The target is the anti-sigma factor antagonist from Desulfatibacillum.

Target sequence: MSVRTRHEKYGEIAVIHAPERLRADESGEFRQTLKEIVDQGINRLVVDLSETTAMDSSGLGALVSRIAVTRQNGGDVRLAGCNETVNSLLEITHLDQVFESFDDVKEAVESFS

Starting nanobody, numbered sequentially along the chain: QVQLQESGGGLVQAGDSLRLSCTTSGSTFRIKQTGWFRQAPGEEREFGASIASRGGTLYADSVKGRFTISRDNAKNTVYLQMNSLKAEDTAVYYCAAANWFSSRKAEKYDYWGQGTQVTVSS

This is the structural model for those sequences.
Amino acid sequence: MSVRTRHEKYGEIAVIHAPERLRADESGEFRQTLKEIVDQGINRLVVDLSETTAMDSSGLGALVSRIAVTRQNGGDVRLAGCNETVNSLLEITHLDQVFESFDDVKEAVESFS
Amino acid sequence: QVQLQESGGGLVQAGDSLRLSCTTSGSTFRIKQTGWFRQAPGEEREFGASIASRGGTLYADSVKGRFTISRDNAKNTVYLQMNSLKAEDTAVYYCAAANWFSSRKAEKYDYWGQGTQVTVSS
């Protein structure tokens, strides 16, 4: 178990693993991790939500926090592994129109090719 | 309602190229992904390639490197450029569109064209 958000680099793509719960308590550290990756010059991000079973408005805010800057730099933030609960939240908030989302991390990473 | 119309199928020789087109019309604002599936006689419908709203692409392993999916937004058209065609590429090719987030699974696609036959002779 870790307080820090787990992530890996694959060339110019970063994969960031969201925790089981991405709510107020988790969102600050998650947001900071995305910021640090983008500050290092990586603008193609995959957020792995496959283990995420609970999310609130703070978590959604963290997910969108780097969209503008990554897109400005020719990249994107793409989602992977969302369950029905997460998909429903994205639809209700109209963030389904903001994100590209894929069945799993492999597909999301491949989508950048 | 969304309508999809495929064109560009035909009979070609192995090694040849062919470009399929899929024109969309209707209420397209909810479409998250447009793609191509194919079905050979006696087989289940198989994912080929897809393109998402911001240009993210997916390919089946069997076509990766040979097929290229692209989109012309001005013409509401998605293309499948098929190069180095093989006999096993023979199938009816279906254009499909999804309101869902991106998927390789046919059951996640909401709208389907009628299909266009591609036959690759040896």

All structures and changes in binding described here were computed, and none was measured.

The first variant changed S to T at position 53, G to S at 56 and L to G at 58, all in CDR2. Predicted binding was greatly reduced. In the parent, the backbone at 53 and 56 hydrogen-bonded to target E100, while L58 lay against target F102, E107 and S111. The variant could not be placed reliably, and no single mutation could be blamed.

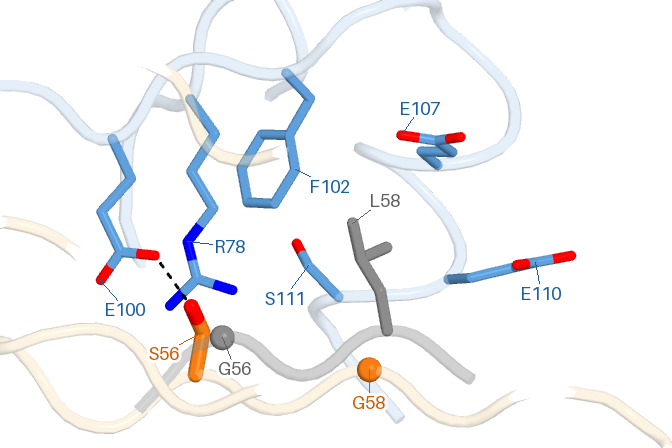
G to S at 56 and L to G at 58 near target E100, F102, E107 and S111, with old side chains gray, new ones orange and the target blue. In every panel, a dashed line is a polar contact in that particular model; the text follows the consensus of the predictions, so the two can differ.

A to N at position 52, G to R at 56 and F to Y at 101 together came out far behind in the prediction. N52 and R56 both engaged target E100, but R56 also approached the like-charged target R78. The binder shifted, and its R54 and G55 lost their backbone hydrogen bonds to E100. In CDR3, Y101 gave up the phenylalanine's contacts with target N87 and L90.

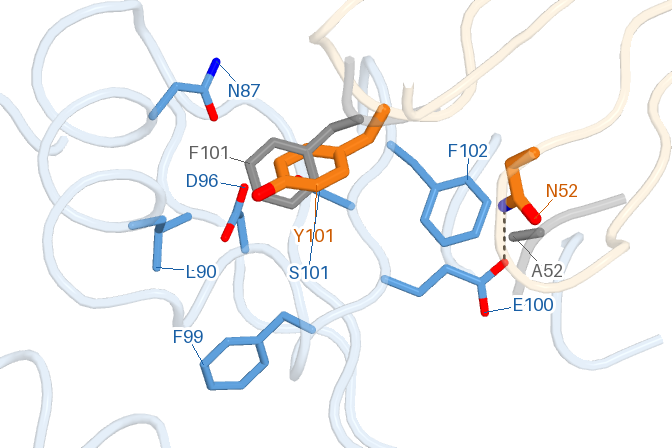
F to Y at 101 and A to N at 52, with target N87, L90, D96 and E100.

With F to Y at position 101 alone, predicted affinity decreased. The phenylalanine had touched target N87, L90, D96 and S101, and the tyrosine kept only S101. Binder K32 lost its salt bridge to D96, although binder R30 gained one to target E91. The added hydroxyl may have kept the ring from settling beside the nonpolar L90.

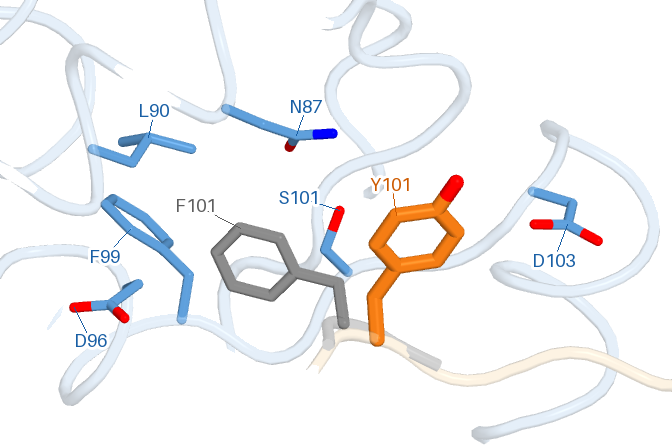
F to Y at 101, with target N87, L90, D96 and S101.

The next variant combined G to R at position 55, L to S at 58 and R to A at 104, and predicted binding fell sharply. It altered a glycine bonded to target E100, shortened the side chain covering target F102, and removed the CDR3 charge that paired with target E107 and E110. Any of these could have mattered, and no dependable binding arrangement emerged.

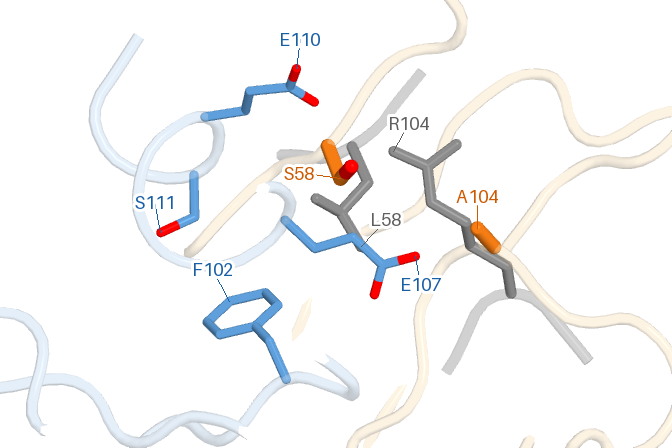
L to S at 58 and R to A at 104, with target F102, E107 and E110.

W to F at position 100, in CDR3, reduced predicted binding. The tryptophan had rested against target N87, whereas the smaller ring met E91 instead. That exchange of neighbors did not clearly explain the loss.

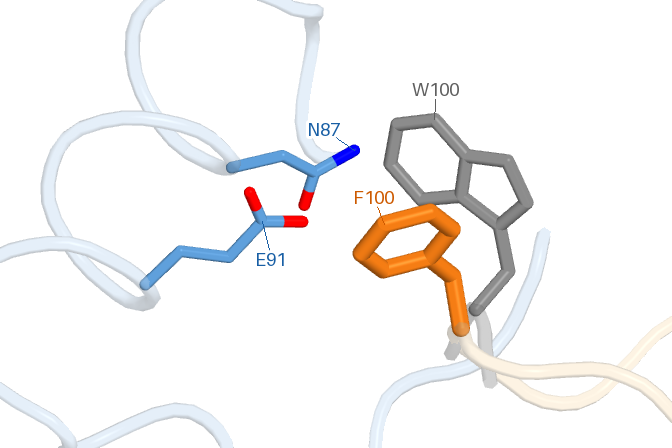
W to F at 100, with target N87 and E91.

K to R at position 32, W to K at 100 and F to G at 101 came out ahead in the prediction, and this variant became the parent. In CDR1, R32 replaced the lysine's salt bridge to target D96 with a hydrogen bond to that residue's backbone, and leaned on target Q97. K100 made no lasting contact, and G101 only grazed target S101. The aromatic contacts were evidently dispensable in this combination. Perhaps the loop sat more easily without both bulky rings.

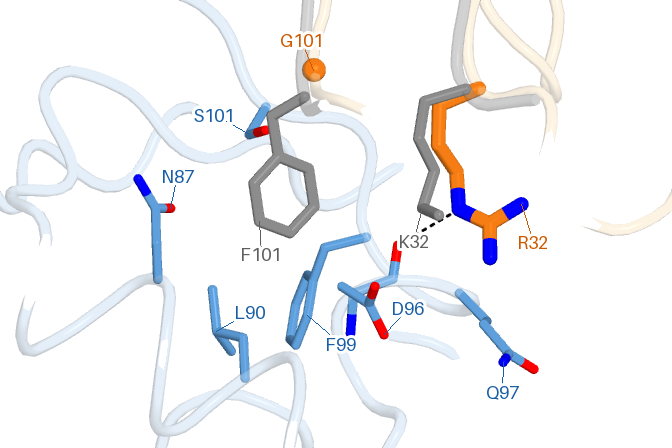
F to G at 101 and K to R at 32, with target N87, L90, D96, Q97 and S101.

L to D at position 58 caused a large decrease in predicted affinity and left the binder's placement uncertain. Leucine had covered target F102, E107 and S111. Aspartate probably failed there because it offered little nonpolar surface to F102 and brought a negative charge close to E107.

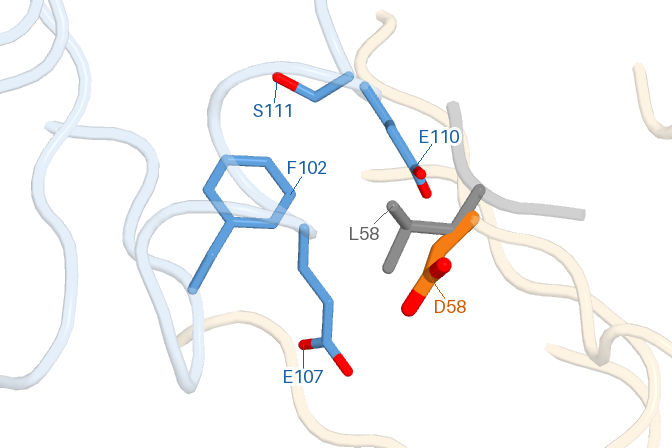
L to D at 58, with target F102, E107, E110 and S111.

Changing G to K at position 56, L to I at 58 and R to M at 104 left the design far behind in the prediction, without a reliable docking. Lysine added bulk where the backbone had met target E100, isoleucine reshaped the contact with target F102, and methionine could not form salt bridges to target E107 and E110. Whether isoleucine alone would be tolerated remained unknown.

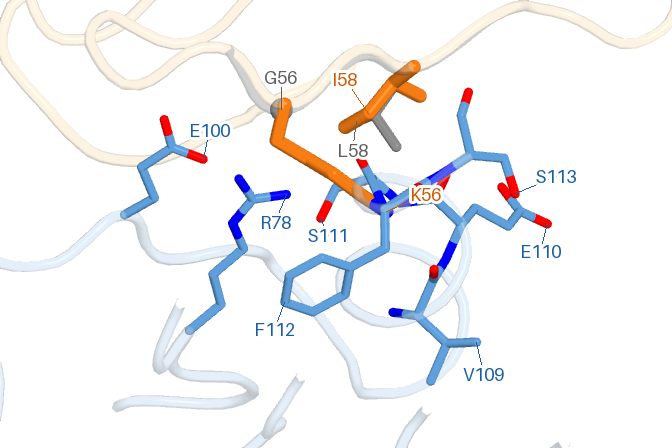
G to K at 56 and L to I at 58, laid onto the parent's pose, with target R78, E100, E110 and S111.

Reverting R to K at position 32 left predicted binding essentially unchanged. Lysine restored the salt bridge to target D96 in place of arginine's backbone hydrogen bond and Q97 contact. Either long, positive side chain seemed to serve, which suggested that the earlier gain came mainly from positions 100 and 101. The parent kept R32.

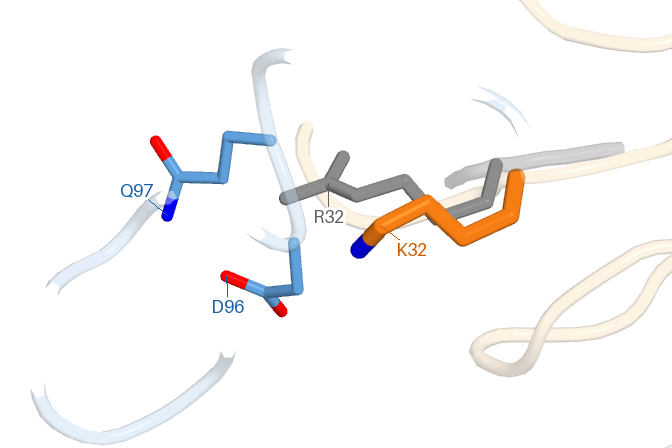
R to K at 32, with target D96 and Q97.

G to R at position 56, now on its own, strongly reduced predicted binding. Glycine had bonded to target E100 through its backbone. Arginine made a salt bridge to E100 and reached target F102 and S111, but it also came near the positive target R78. The binder shifted, losing the contacts of its R32, A52 and R54 with target Q97, E100 and R71, respectively. New contacts between CDR3 and target D103 did not compensate. This spot probably had too little room for a side chain.

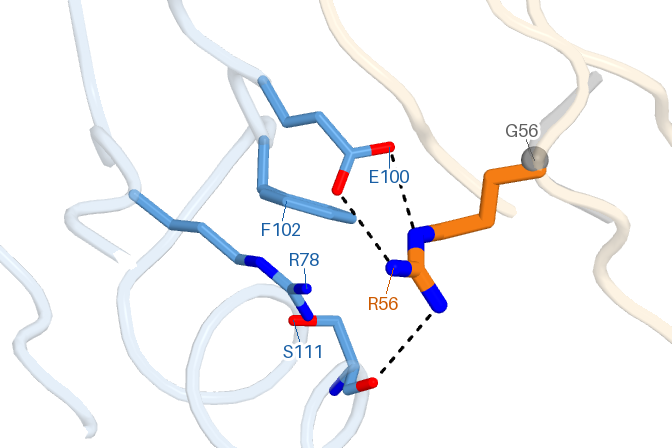
G to R at 56, with the parent laid onto the new pose, near target R78, E100, F102 and S111.

Predicted affinity decreased with R to K at position 54. Both residues lay against target R71 and E100, tolerated the positive charge of R71 nearby, and hydrogen-bonded to E100 through the backbone. The contacts therefore did not explain the difference, though arginine's flat guanidinium group may fit better against another arginine.

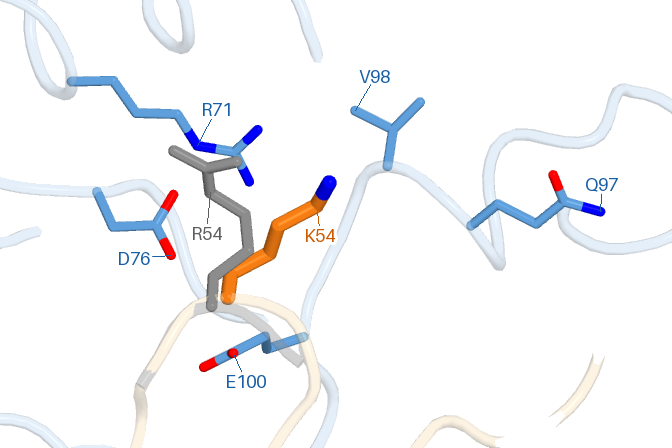
R to K at 54, with target R71, D76 and E100.

A variant with R to W at position 32, L to D at 58 and S to E at 102 fell far behind in the prediction, and no trustworthy complex was modelled. In the parent, R32 had bonded to target D96, and S102 had paired backbone to backbone with target S101. D58 had already been very damaging alone, so little could be learned about the other two mutations.

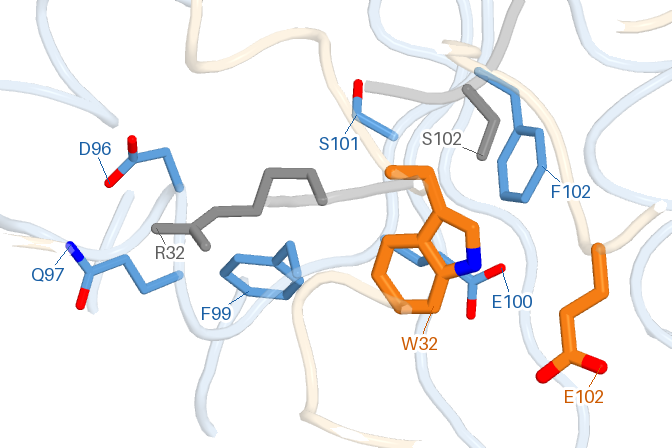
R to W at 32 and S to E at 102, with target D96, Q97, S101 and F102.

R to D at position 104 reduced predicted binding. The salt bridges to E107 and E110 on the target helix disappeared, and the aspartate sat near the negative target D103 and E107. Attraction had likely turned into repulsion, which a new hydrogen bond from binder R32 to the backbone of target F99 did not offset.

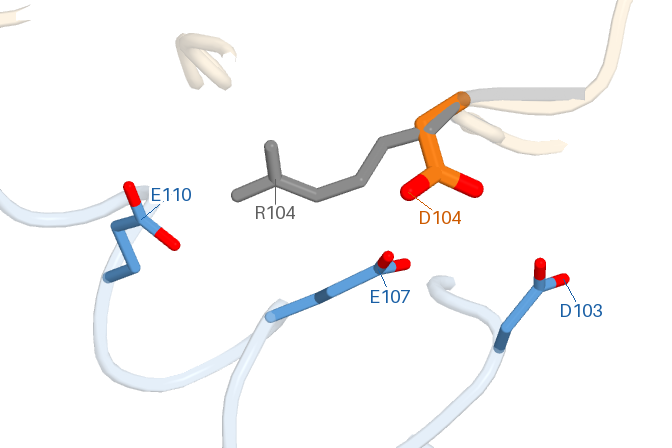
R to D at 104, with target D103, E107 and E110.

With Q to V at position 33, in CDR1, predicted binding improved greatly, and the variant became the parent. Neither residue made persistent contact with the target. However, neighboring R32 gained a hydrogen bond to target S101, and N99 in CDR3 gained one to target Q97. The effect was presumably indirect, with the beta-branched valine perhaps steadying the base of CDR1 and positioning the residues around it.

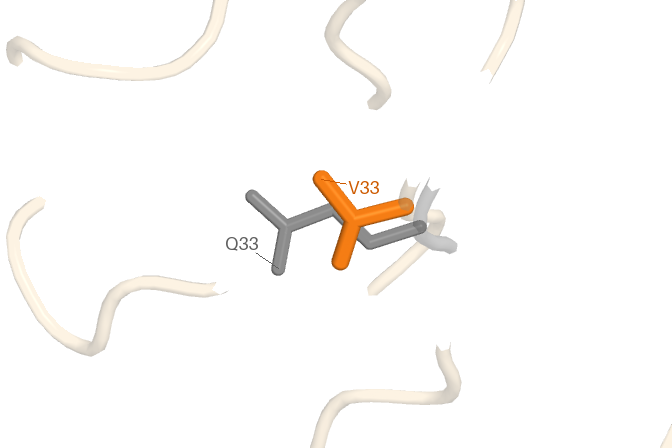
Q to V at 33, with no target residue close enough to be drawn.

A to R at position 52, Y to R at 59 and R to G at 104 together lowered predicted affinity steeply, and the binding position became uncertain. The small A52 had sat against target E100, where arginine may have been too large, while Y59 had no regular target partner. G104 removed the salt bridges to target E107 and E110. The separate effects could not be untangled.

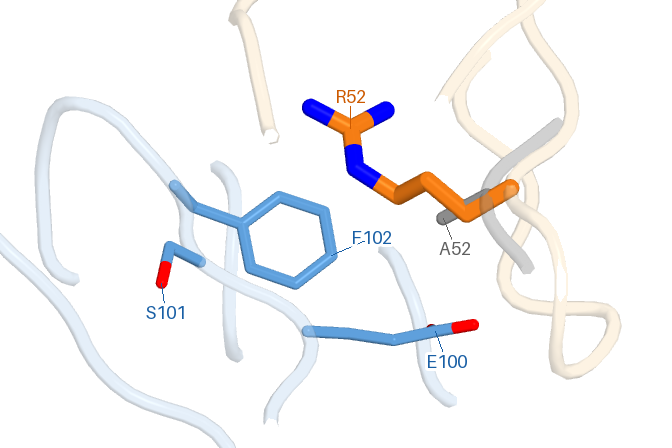
A to R at 52, with target E100, S101 and F102.

R to N at position 32, Y to H at 59 and S to Y at 103 also came out far behind in the prediction. The shorter N32 still bonded to the backbone of target D96 but no longer reached target S101, and binder N99 lost its bond to target Q97. Y103 touched target D103 without the serine's hydrogen bond, and H59 merely brushed target E110. The combined loss of hydrogen bonds was a plausible cause.

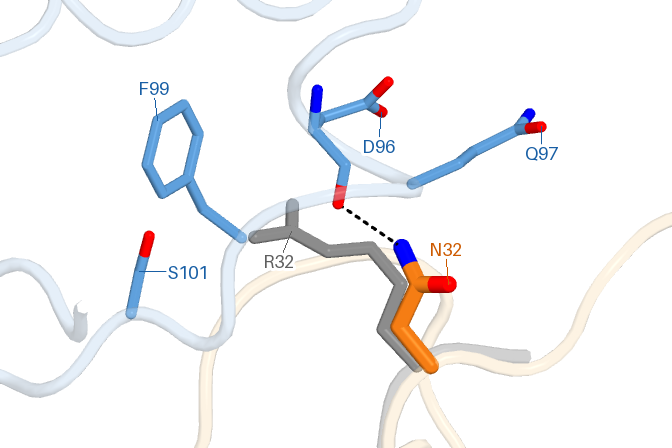
R to N at 32, with target D96, Q97 and S101.

R to Y at position 104 greatly reduced predicted binding. Tyrosine still lay against target E107 and hydrogen-bonded to E110, but it could not replace the salt bridges. Binder S53 gained a backbone bond to target E100, while binder R32 and N99 lost their bonds to target S101 and Q97. Those more distant losses may explain why the drop was large even without aspartate's charge repulsion.

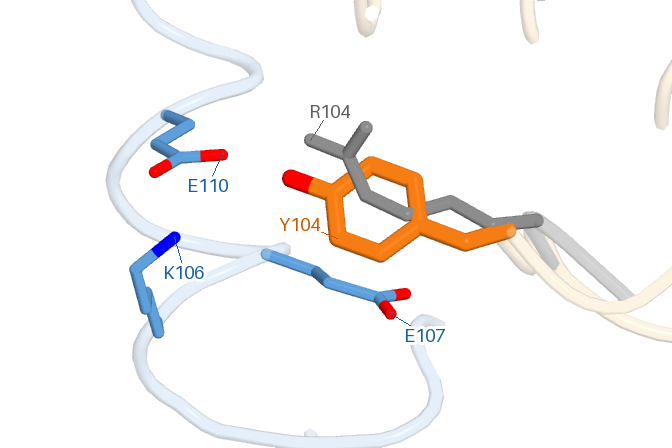
R to Y at 104, with target K106, E107 and E110.

The best design carried K to R at position 32, Q to V at 33, W to K at 100 and F to G at 101. It came out far ahead of the start in the prediction, with a confidently modelled interface.

Its sequence: QVQLQESGGGLVQAGDSLRLSCTTSGSTFRIRVTGWFRQAPGEEREFGASIASRGGTLYADSVKGRFTISRDNAKNTVYLQMNSLKAEDTAVYYCAAANKGSSRKAEKYDYWGQGTQVTVSS

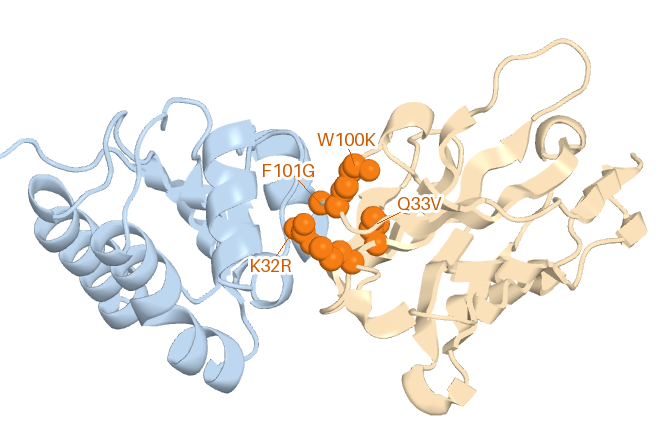
The whole final complex, with the target pale blue, the binder pale orange and the side chains that differ from the start as orange spheres.

Overall, the predictions favor a binder that fits closely along the target's loop from F99 to D103 and the helices on either side. In CDR2, they favor small residues around target E100, especially G56, along with arginine at 54 beside target R71 and the nonpolar L58 over target F102. The backbones of binder T57 and S102 pair with target S111 and S101, respectively.

The target's acidic patch is best met in these models by R104 at E107 and E110, with binder S103 and K108 at D103. Position 32 suits a long, positive side chain near target D96, and valine at 33 appears to support both it and the bond from binder N99 to target Q97. K100 with G101 is favored over the original aromatic pair. The predictions argue against a bulky positive residue at 56, a negative charge at 58 and losing the positive charge at 104, and against extra contacts that come at the cost of shifting the binder.